# Reshaping the interface between a minibinder and TonB

The starting design is a 67-residue minibinder, a long loop followed by three helices, that sits across the strands and neighbouring loops of the energy transducer TonB from Bacteroidota.

Target sequence: MKVYYLILAVMISPLVGMSQVVEATESKEEVYTIVERMPEFPGGNKAMFEFLGNNIEYPPKAKAKNIQGKVYVNFTISKDGTIRDVKVLRKAHKLLDAEAVRVIKIMPDWIPGMQRGEMVSVSYNLPINFSLTGRKKKNKK

Starting design: QEYPFVYADPFFKNGKEQWYYQIAMNLIFRAGEKLSPEERRYLERFLEQNFPPEVADFLVDFLRSFQ

Computed backbone of the complex, before any changes:
């Protein structure tokens, strides 16, 4: 309920730029940002969480220097499910940014987004927080 | 003993609310540089009140990166 009202309040607020964000989803490449069915990692959110936990490698030099931060990665899931145009929206550190980009690039193909019954390309945001503050090791296979 | 690293936001745990997270991220990306200080403070409070704390932390930090 509250999250739904966030979308409505933000979209209809006096911040006119918000409608522009929605309209921009259909620019020149027909790359959408919000669709009826969002793209999905194969196996869903749980599988994506496990993939990230099993495949993210804290860069040793960053770990040695206690370098931490949040990396916001944007990438396009094409209408065939392939990932392209991986980029960092908010840089934390070159070592962390590089690892975030690497792990996204090795993901399996996703289930593509769908709009009005058609598979479409969708721009997707995935934040990754690199932290050394005592978080317990995840099980690795 | 390798343990400190980070996952994508737990917002994905809800599945159905992935939409709202993506909308918020896109709005912040497109509008973040255009917000007045007063509008930014309002949006920060709105995000904190309407997302789980760990999700709101990501969104607010993202917003603040645009100053």
């Amino acid at each position: 309920m509250k999250v739904y009202y966030l979308i409505l309040a933000v979209m209809i607020s006096p911040l006119v730029g918000m409608s522009q964000v929605v309209e921009a989803t259909e620019s020149k490449e027909e790359v959408y940002t919000i669709v009826e069915r969002m793209p999905e990692f194969p196996g869903g959110n749980k599988a994506m969480f496990e993939f990230l936990g099993n495949n993210i490698e804290y860069p040793p030099k960053a770990k040695a220097k206690n370098i931490q931060g949040k990396v916001y990665v944007n990438f396009t899931i094409s209408k065939d499910g392939t990932i392209r145009d991986v980029k960092v929206l908010r840089k934390a550190h070159k070592l962390l940014d590089a690892e975030a980009v690497r792990v996204i690039k090795i993901m399996p193909d996703w289930i593509p987004g769908m709009q009005r019954g058609e598979m479409v390309s969708v721009s997707y945001n995935l934040p990754i927080n690199f932290s050394l503050t005592g978080r317990k090791k995840k099980n690795k296979k | 003993q390798e343990y400190p690293f980070v996952y994508a936001d737990p917002f994905f745990k809800n599945g159905k609310e992935q939409w709202y997270y993506q909308i918020a991220m896109n709005l912040i990306f497109r509008a973040g540089e255009k917000l007045s200080p007063e509008e930014r403070r309002y949006l920060e409070r709105f995000l904190e009140q309407n997302f789980p704390p760990e999700v709101a932390d990501f969104l607010v930090d993202f917003l603040r990166s645009f100053q």

All structures and the effect of every swap are inferred from computation, not measured.

The binder's first helix lays Trp19 against the target's Ile34, Glu36 and Met38, while its Gln18, Gln22 and Asn26 offer hydrogen bonds to target Tyr124 or Asn125. From the third helix, Phe58 and Phe62 meet target Tyr72, and Asp57 and Asp61 form salt bridges with target Lys70. In the binder's opening loop, Phe5, Val6 and Tyr7 rest on a largely nonpolar surface that includes target Phe49, Ile56 and Ile128. This design is the first running best.

## Round 1: phenylalanine 12 to tyrosine

Upon swapping phenylalanine 12 to tyrosine, the complex is predicted to form less readily. Phe12, in the binder's loop, only grazes target Asn45. Tyrosine adds a hydroxyl that could suit such a polar neighbour, but the variant cannot be placed reliably on the target, so its contacts offer no explanation. The swap is dropped.

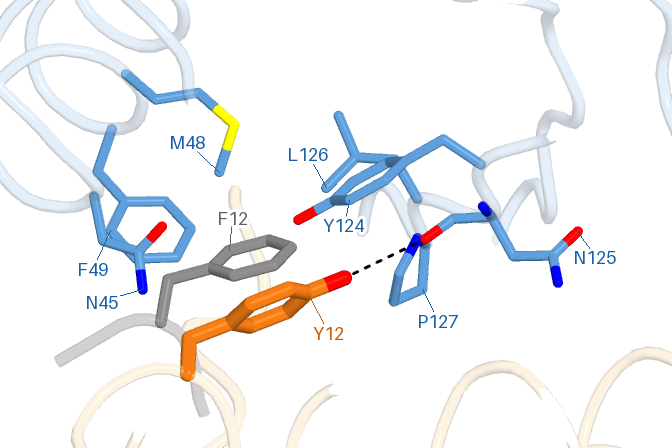
Phenylalanine 12 to tyrosine near target Asn45, Phe49 and Tyr124, with the old side chain in gray, the new one in orange and target residues in blue. Only one of the repeated predictions is pictured each time, with dashes for its possible hydrogen bonds; some don't hold up in repeat predictions, and the text doesn't count them.

## Round 2: phenylalanine 66 to tyrosine

With phenylalanine 66 changed to tyrosine, the binder is expected to bind far less avidly. Phe66 lies at the end of the third helix and makes no consistent contact with the target, and the variant's position is uncertain. The hydroxyl might disturb the binder's own packing, though that is conjecture. Phenylalanine stays.

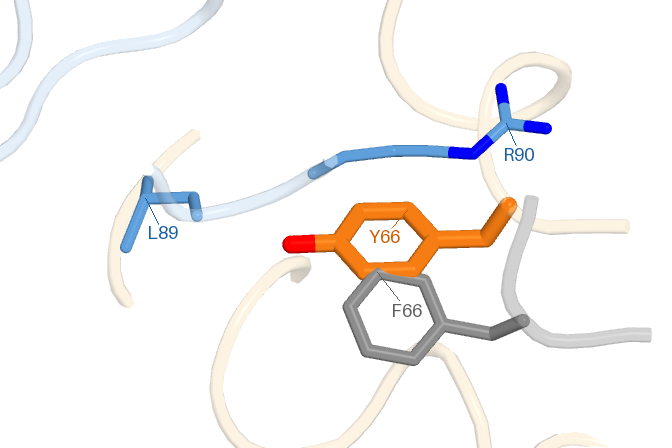
Phenylalanine 66 to tyrosine, with target Leu89 and Arg90.

## Round 3: phenylalanine 62 to tyrosine

The binder with phenylalanine 62 swapped to tyrosine should, by prediction, bind far less avidly than the running best. The original ring nestles among target Tyr72, Leu89 and Arg90, whereas the variant finds no dependable seat. A hydroxyl is costly to bury without a partner, which may be why this site favors the plain ring. The swap is discarded.

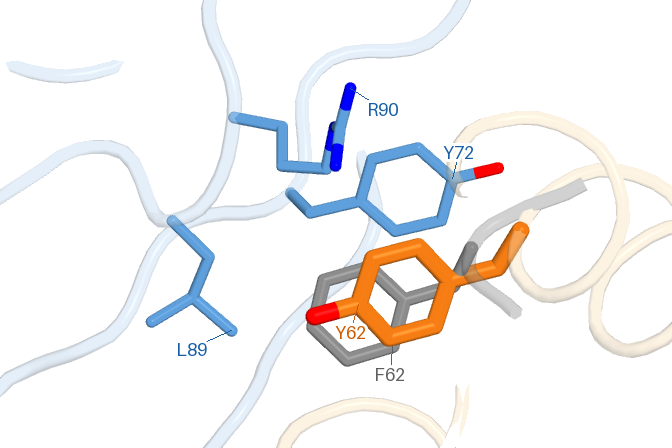
Phenylalanine 62 to tyrosine, with target Tyr72, Leu89 and Arg90.

## Round 4: alanine 8 to valine

Upon changing alanine 8 to valine, the modelled complex forms less readily. Ala8, in the binder's loop, brushes target Pro127. No trustworthy arrangement emerges for valine, whose branched side chain may crowd the loop or restrict its backbone. Alanine is retained.

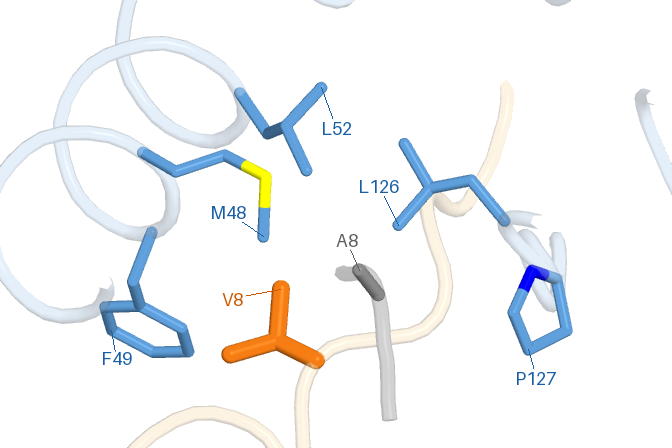
Alanine 8 to valine, laid onto the earlier design's pose, with target Phe49, Leu126 and Pro127.

## Round 5: tyrosine 3 to asparagine and serine 65 to arginine

With tyrosine 3 changed to asparagine and serine 65 to arginine, predicted binding is far weaker. Binder Tyr3 lightly touches target Gly134 and Lys136, and binder Ser65 rests against target Arg90. The variant has no well-defined placement. Setting one arginine beside another could cause repulsion, and losing an aromatic ring could unsettle the loop, but the effects cannot be separated. Neither swap is kept.

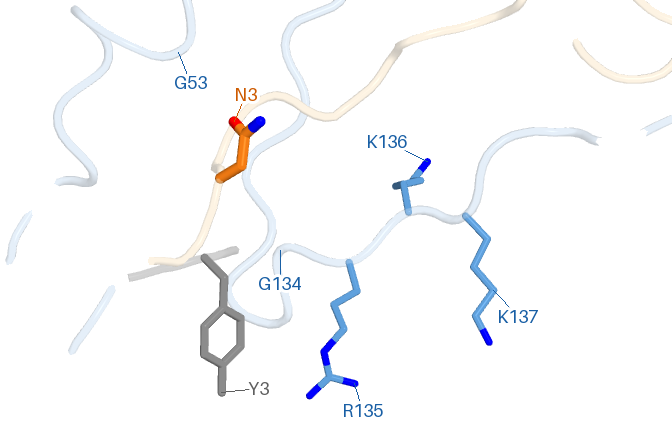
Tyrosine 3 to asparagine, with target Gly134, Arg135 and Lys136.

## Round 6: isoleucine 23 to alanine

The binder with isoleucine 23 swapped to alanine is expected to bind about as avidly as the running best. Ile23, on the first helix, leans against target Ile34, which the shorter alanine scarcely reaches. That nonpolar contact seems to contribute little, perhaps because binder Trp19 also covers Ile34. With nothing gained, isoleucine stays.

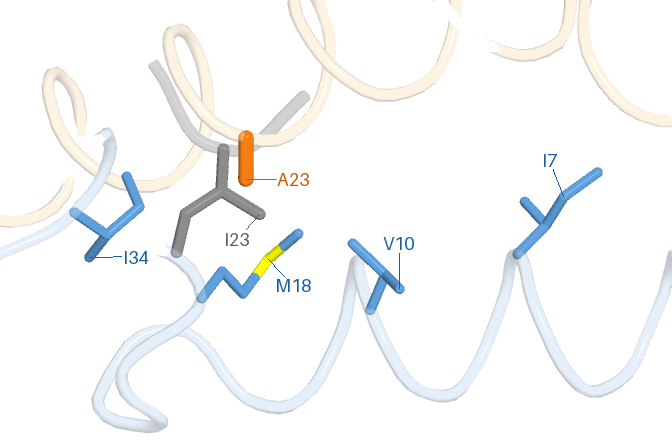
Isoleucine 23 to alanine, with target Ile7, Val10, Met18 and Ile34.

## Round 7: asparagine 26 to valine

Upon swapping asparagine 26 to valine, the complex is computed to form less readily. Binder Asn26 touches target Thr33 and hydrogen-bonds to target Asn125. Valine's side chain cannot make that bond, a plausible cause of the decline, although where the variant sits is unclear. The swap is set aside.

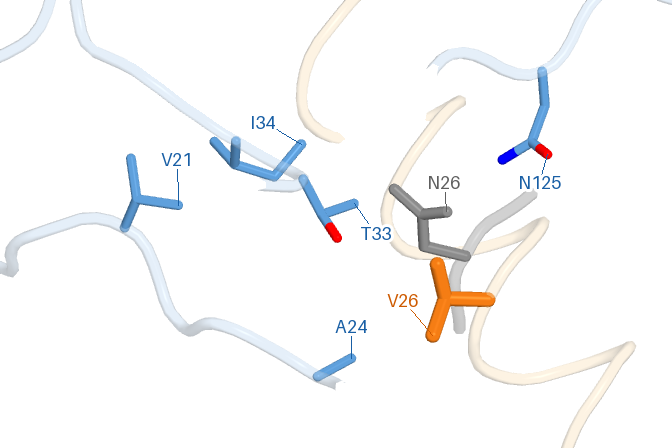
Asparagine 26 to valine, with target Thr33, Ile34 and Asn125.

## Round 8: asparagine 26 to alanine

With asparagine 26 changed to alanine, the prediction is that the binder may well bind less avidly. Again no reliable placement results. Alanine is small and suits a helix, so valine's branching is unlikely to be the whole story. Both replacements remove the amide that bonds to target Asn125, suggesting that this polar link matters. The starting design remains the running best.

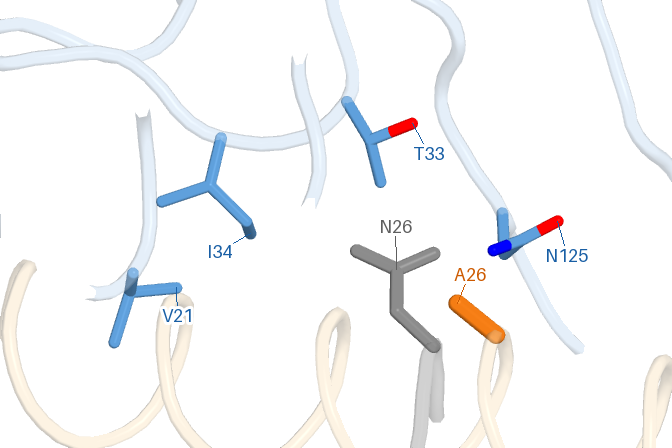
Asparagine 26 to alanine, with target Thr33, Ile34 and Asn125.

## Round 9: aspartate 9 to methionine and phenylalanine 11 to proline

The binder with aspartate 9 swapped to methionine and phenylalanine 11 to proline is predicted to bind more avidly than the running best. Neither original loop residue holds a steady contact. Now Met9 grazes target Phe49 and Pro127, Pro11 settles against Phe49, and the binder shifts on the target.

Methionine removes a charge near a nonpolar patch, while proline stiffens the backbone and offers a ring that sits well against an aromatic face. Either or both could account for the gain. The pair is carried forward.

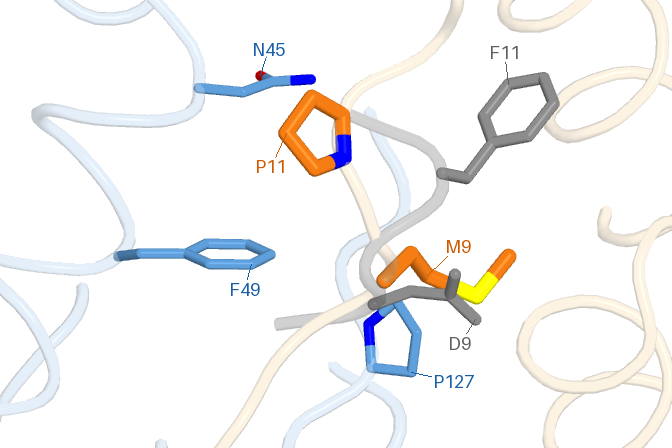
Aspartate 9 to methionine and phenylalanine 11 to proline, with target Asn45, Phe49 and Pro127.

## Round 10: aspartate 61 to asparagine

Upon changing aspartate 61 to asparagine, the complex is predicted to form far less readily. Binder Asp61 lies against target Lys70 and forms a salt bridge with it, while the variant cannot be positioned with confidence. Asparagine keeps nearly the same shape but is neutral, so the negative charge is probably what counts. Aspartate stays.

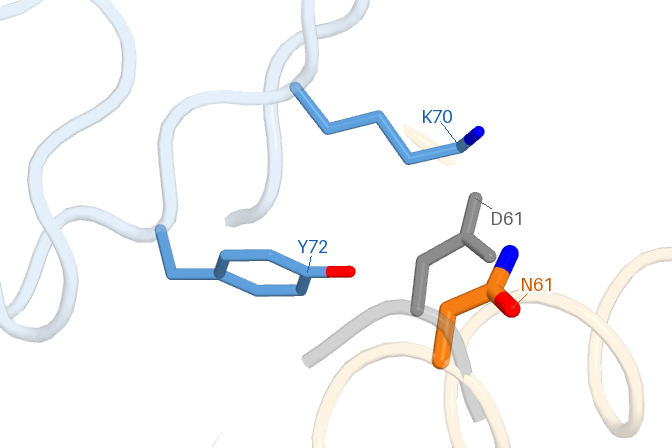
Aspartate 61 to asparagine, with target Lys70 and Tyr72.

## Round 11: phenylalanine 29 to glutamate

With phenylalanine 29 changed to glutamate, the binder is expected to bind less avidly. Both side chains reach target Leu89 from the first helix, but a carboxylate is probably a poorer companion for leucine than an aromatic ring. Elsewhere, binder Tyr7 gains contact with target Phe49, and binder Gln22 loses its packing against target Asn125. The swap is not kept.

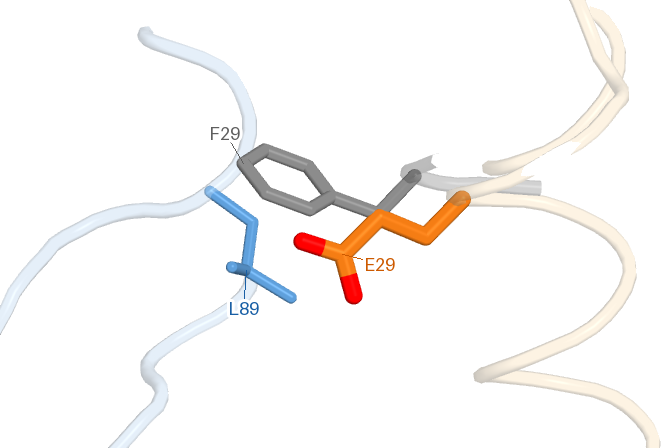
Phenylalanine 29 to glutamate, with target Leu89.

## Round 12: phenylalanine 12 to tyrosine

The binder with phenylalanine 12 swapped to tyrosine, now alongside Met9 and Pro11, is predicted to bind more avidly than the running best. Where Phe12 only skims target Asn45, Tyr12 presses against it and hydrogen-bonds to it through both backbone and side chain. The binder shifts: its Met9 gains a backbone hydrogen bond with target Pro127, and its Phe58 loses packing against target Tyr72.

The same swap is unfavorable in round 1. The loop changes from round 9 presumably place position 12 where tyrosine can be useful, showing how a swap's value can depend on its neighbours. Tyr12 joins the running best.

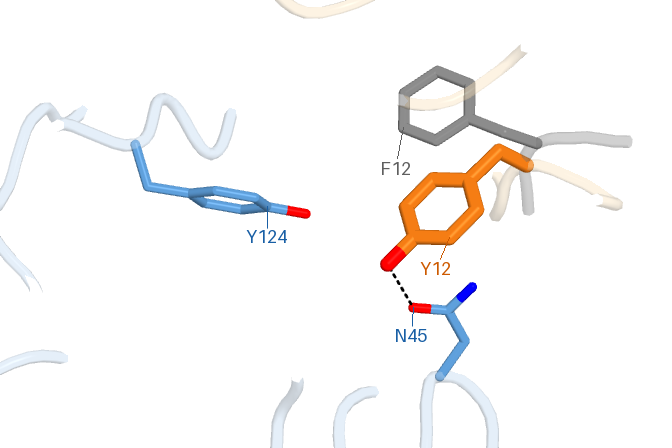
Phenylalanine 12 to tyrosine, with target Asn45 and Tyr124.

## Round 13: valine 6 to proline

Upon swapping valine 6 to proline, the modelled complex forms more readily. By this stage binder Val6 lies against target Ile56, Tyr58 and Phe130, and proline keeps those partners. The binder shifts again, and its Phe5 loses a backbone hydrogen bond with target Ser131. These contacts do not explain the gain, though proline may hold the loop closer to its bound shape. Pro6 is carried forward.

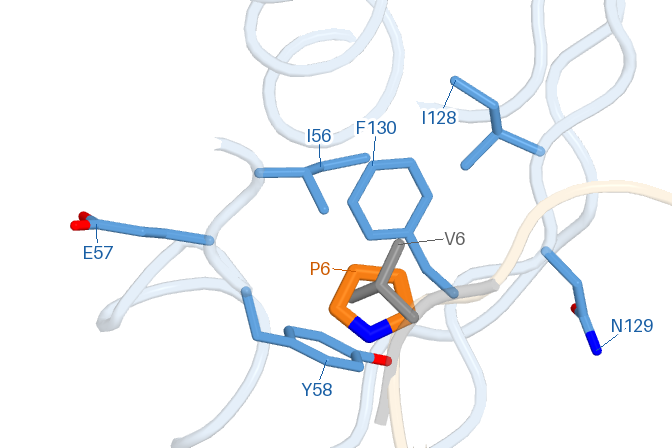
Valine 6 to proline, with target Ile56, Tyr58 and Phe130.

## Round 14: phenylalanine 66 to tyrosine

With phenylalanine 66 changed to tyrosine in this new background, predicted binding is far weaker. Binder Phe66 now rests against target Arg90, but the variant again lacks a dependable placement. Since tyrosine also fares poorly in round 2, where that contact is absent, its loss cannot be the full explanation. Phenylalanine is retained.

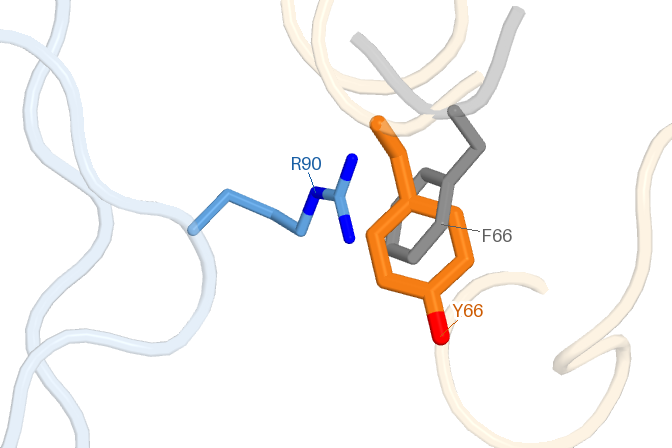
Phenylalanine 66 to tyrosine, laid onto the earlier design's pose, with target Arg90.

## Round 15: phenylalanine 62 to tyrosine

The binder with phenylalanine 62 swapped to tyrosine is expected to bind far less avidly than the running best. Either ring contacts target Tyr72, Leu89 and Arg90, and the backbone hydrogen bond to Tyr72 persists, but the binder moves. Its first helix gains contacts with target Met38, Pro39 and Tyr72, while its Phe5 leaves target Ser131 and Leu132 and its Pro6 leaves target Ile56. As in round 3, the hydroxyl seems hard to accommodate, here perhaps at the expense of the loop's grip. The swap is dropped.

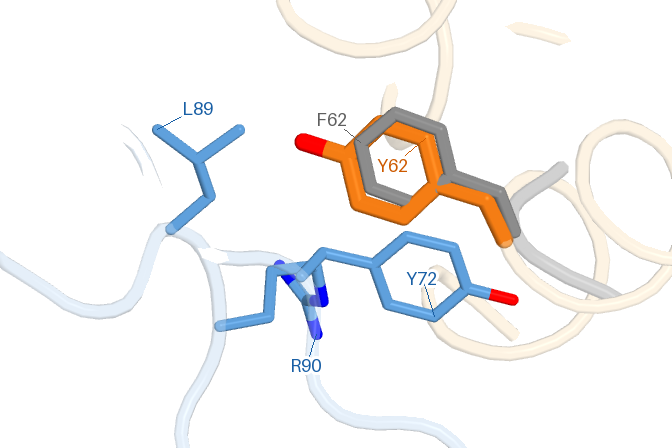
Phenylalanine 62 to tyrosine, with target Tyr72, Leu89 and Arg90.

## Round 16: tryptophan 19 to arginine

Upon changing tryptophan 19 to arginine, the complex is predicted to form far less readily. Arginine preserves the hydrogen bond to the backbone of target Val35 and the contact with Ile34, but gives up Glu36 and Met38. The binder also shifts, and its Phe5 parts from target Ser131 and Leu132. A flexible, charged chain apparently cannot stand in for the broad indole surface. Tryptophan stays.

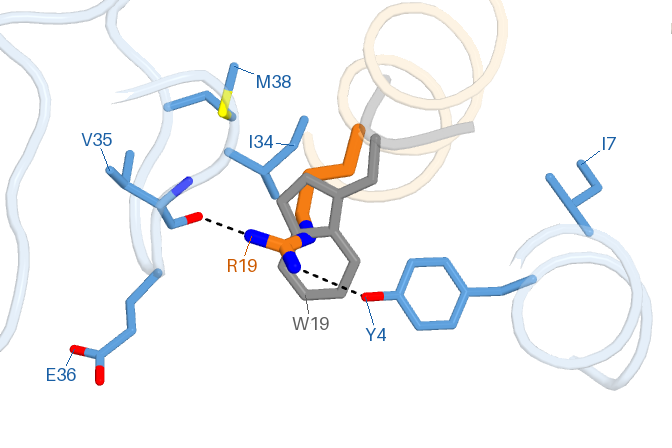
Tryptophan 19 to arginine, with target Ile34, Val35, Glu36 and Met38.

## The resulting design

The overall best is the design from round 13, which combines valine 6 to proline, aspartate 9 to methionine, phenylalanine 11 to proline and phenylalanine 12 to tyrosine. It is predicted to bind far more avidly than the starting design, and its interface is modelled with confidence.

Final design: QEYPFPYAMPPYKNGKEQWYYQIAMNLIFRAGEKLSPEERRYLERFLEQNFPPEVADFLVDFLRSFQ

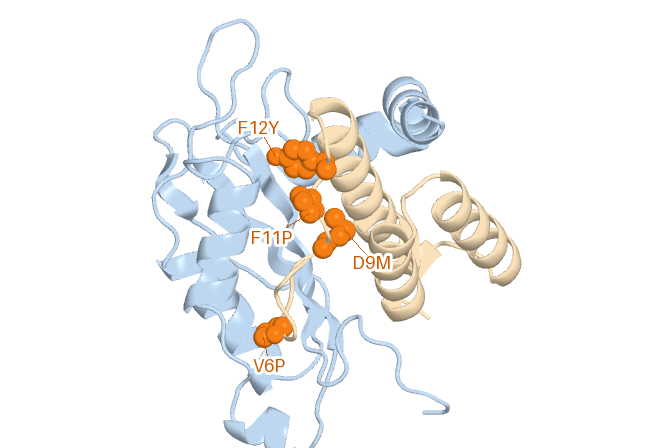
The whole final complex, with the target in pale blue, the binder in pale orange and side chains that differ from the start as orange spheres.

## What this target wants from a binder

On the binder's first helix, the predictions favor tryptophan at 19 against target Ile34, Glu36 and Met38, an amide at 26 for target Asn125, and a nonpolar ring at 29 beside target Leu89. Position 23 tolerates alanine. On the third helix, they favor a negative charge at 61 for target Lys70, and phenylalanine at 62 and 66 near target Arg90. Binder Gln18, Gln22 and Phe58 also carry the modelled interface, though no swap tests them.

All the predicted gains come from the opening loop. There the favored choices are proline at 6 against target Ile56, Tyr58 and Phe130, methionine at 9 together with proline at 11 by target Pro127 and Phe49, and, once that pair is present, tyrosine at 12 to bond with target Asn45.

The predictions argue against adding a hydroxyl at binder position 62 or 66, neutralizing 61, removing the amide at 26, or placing arginine at 19 or glutamate at 29. Valine at 8 and the pairing of asparagine at 3 with arginine at 65 are also disfavored, at least with the starting loop.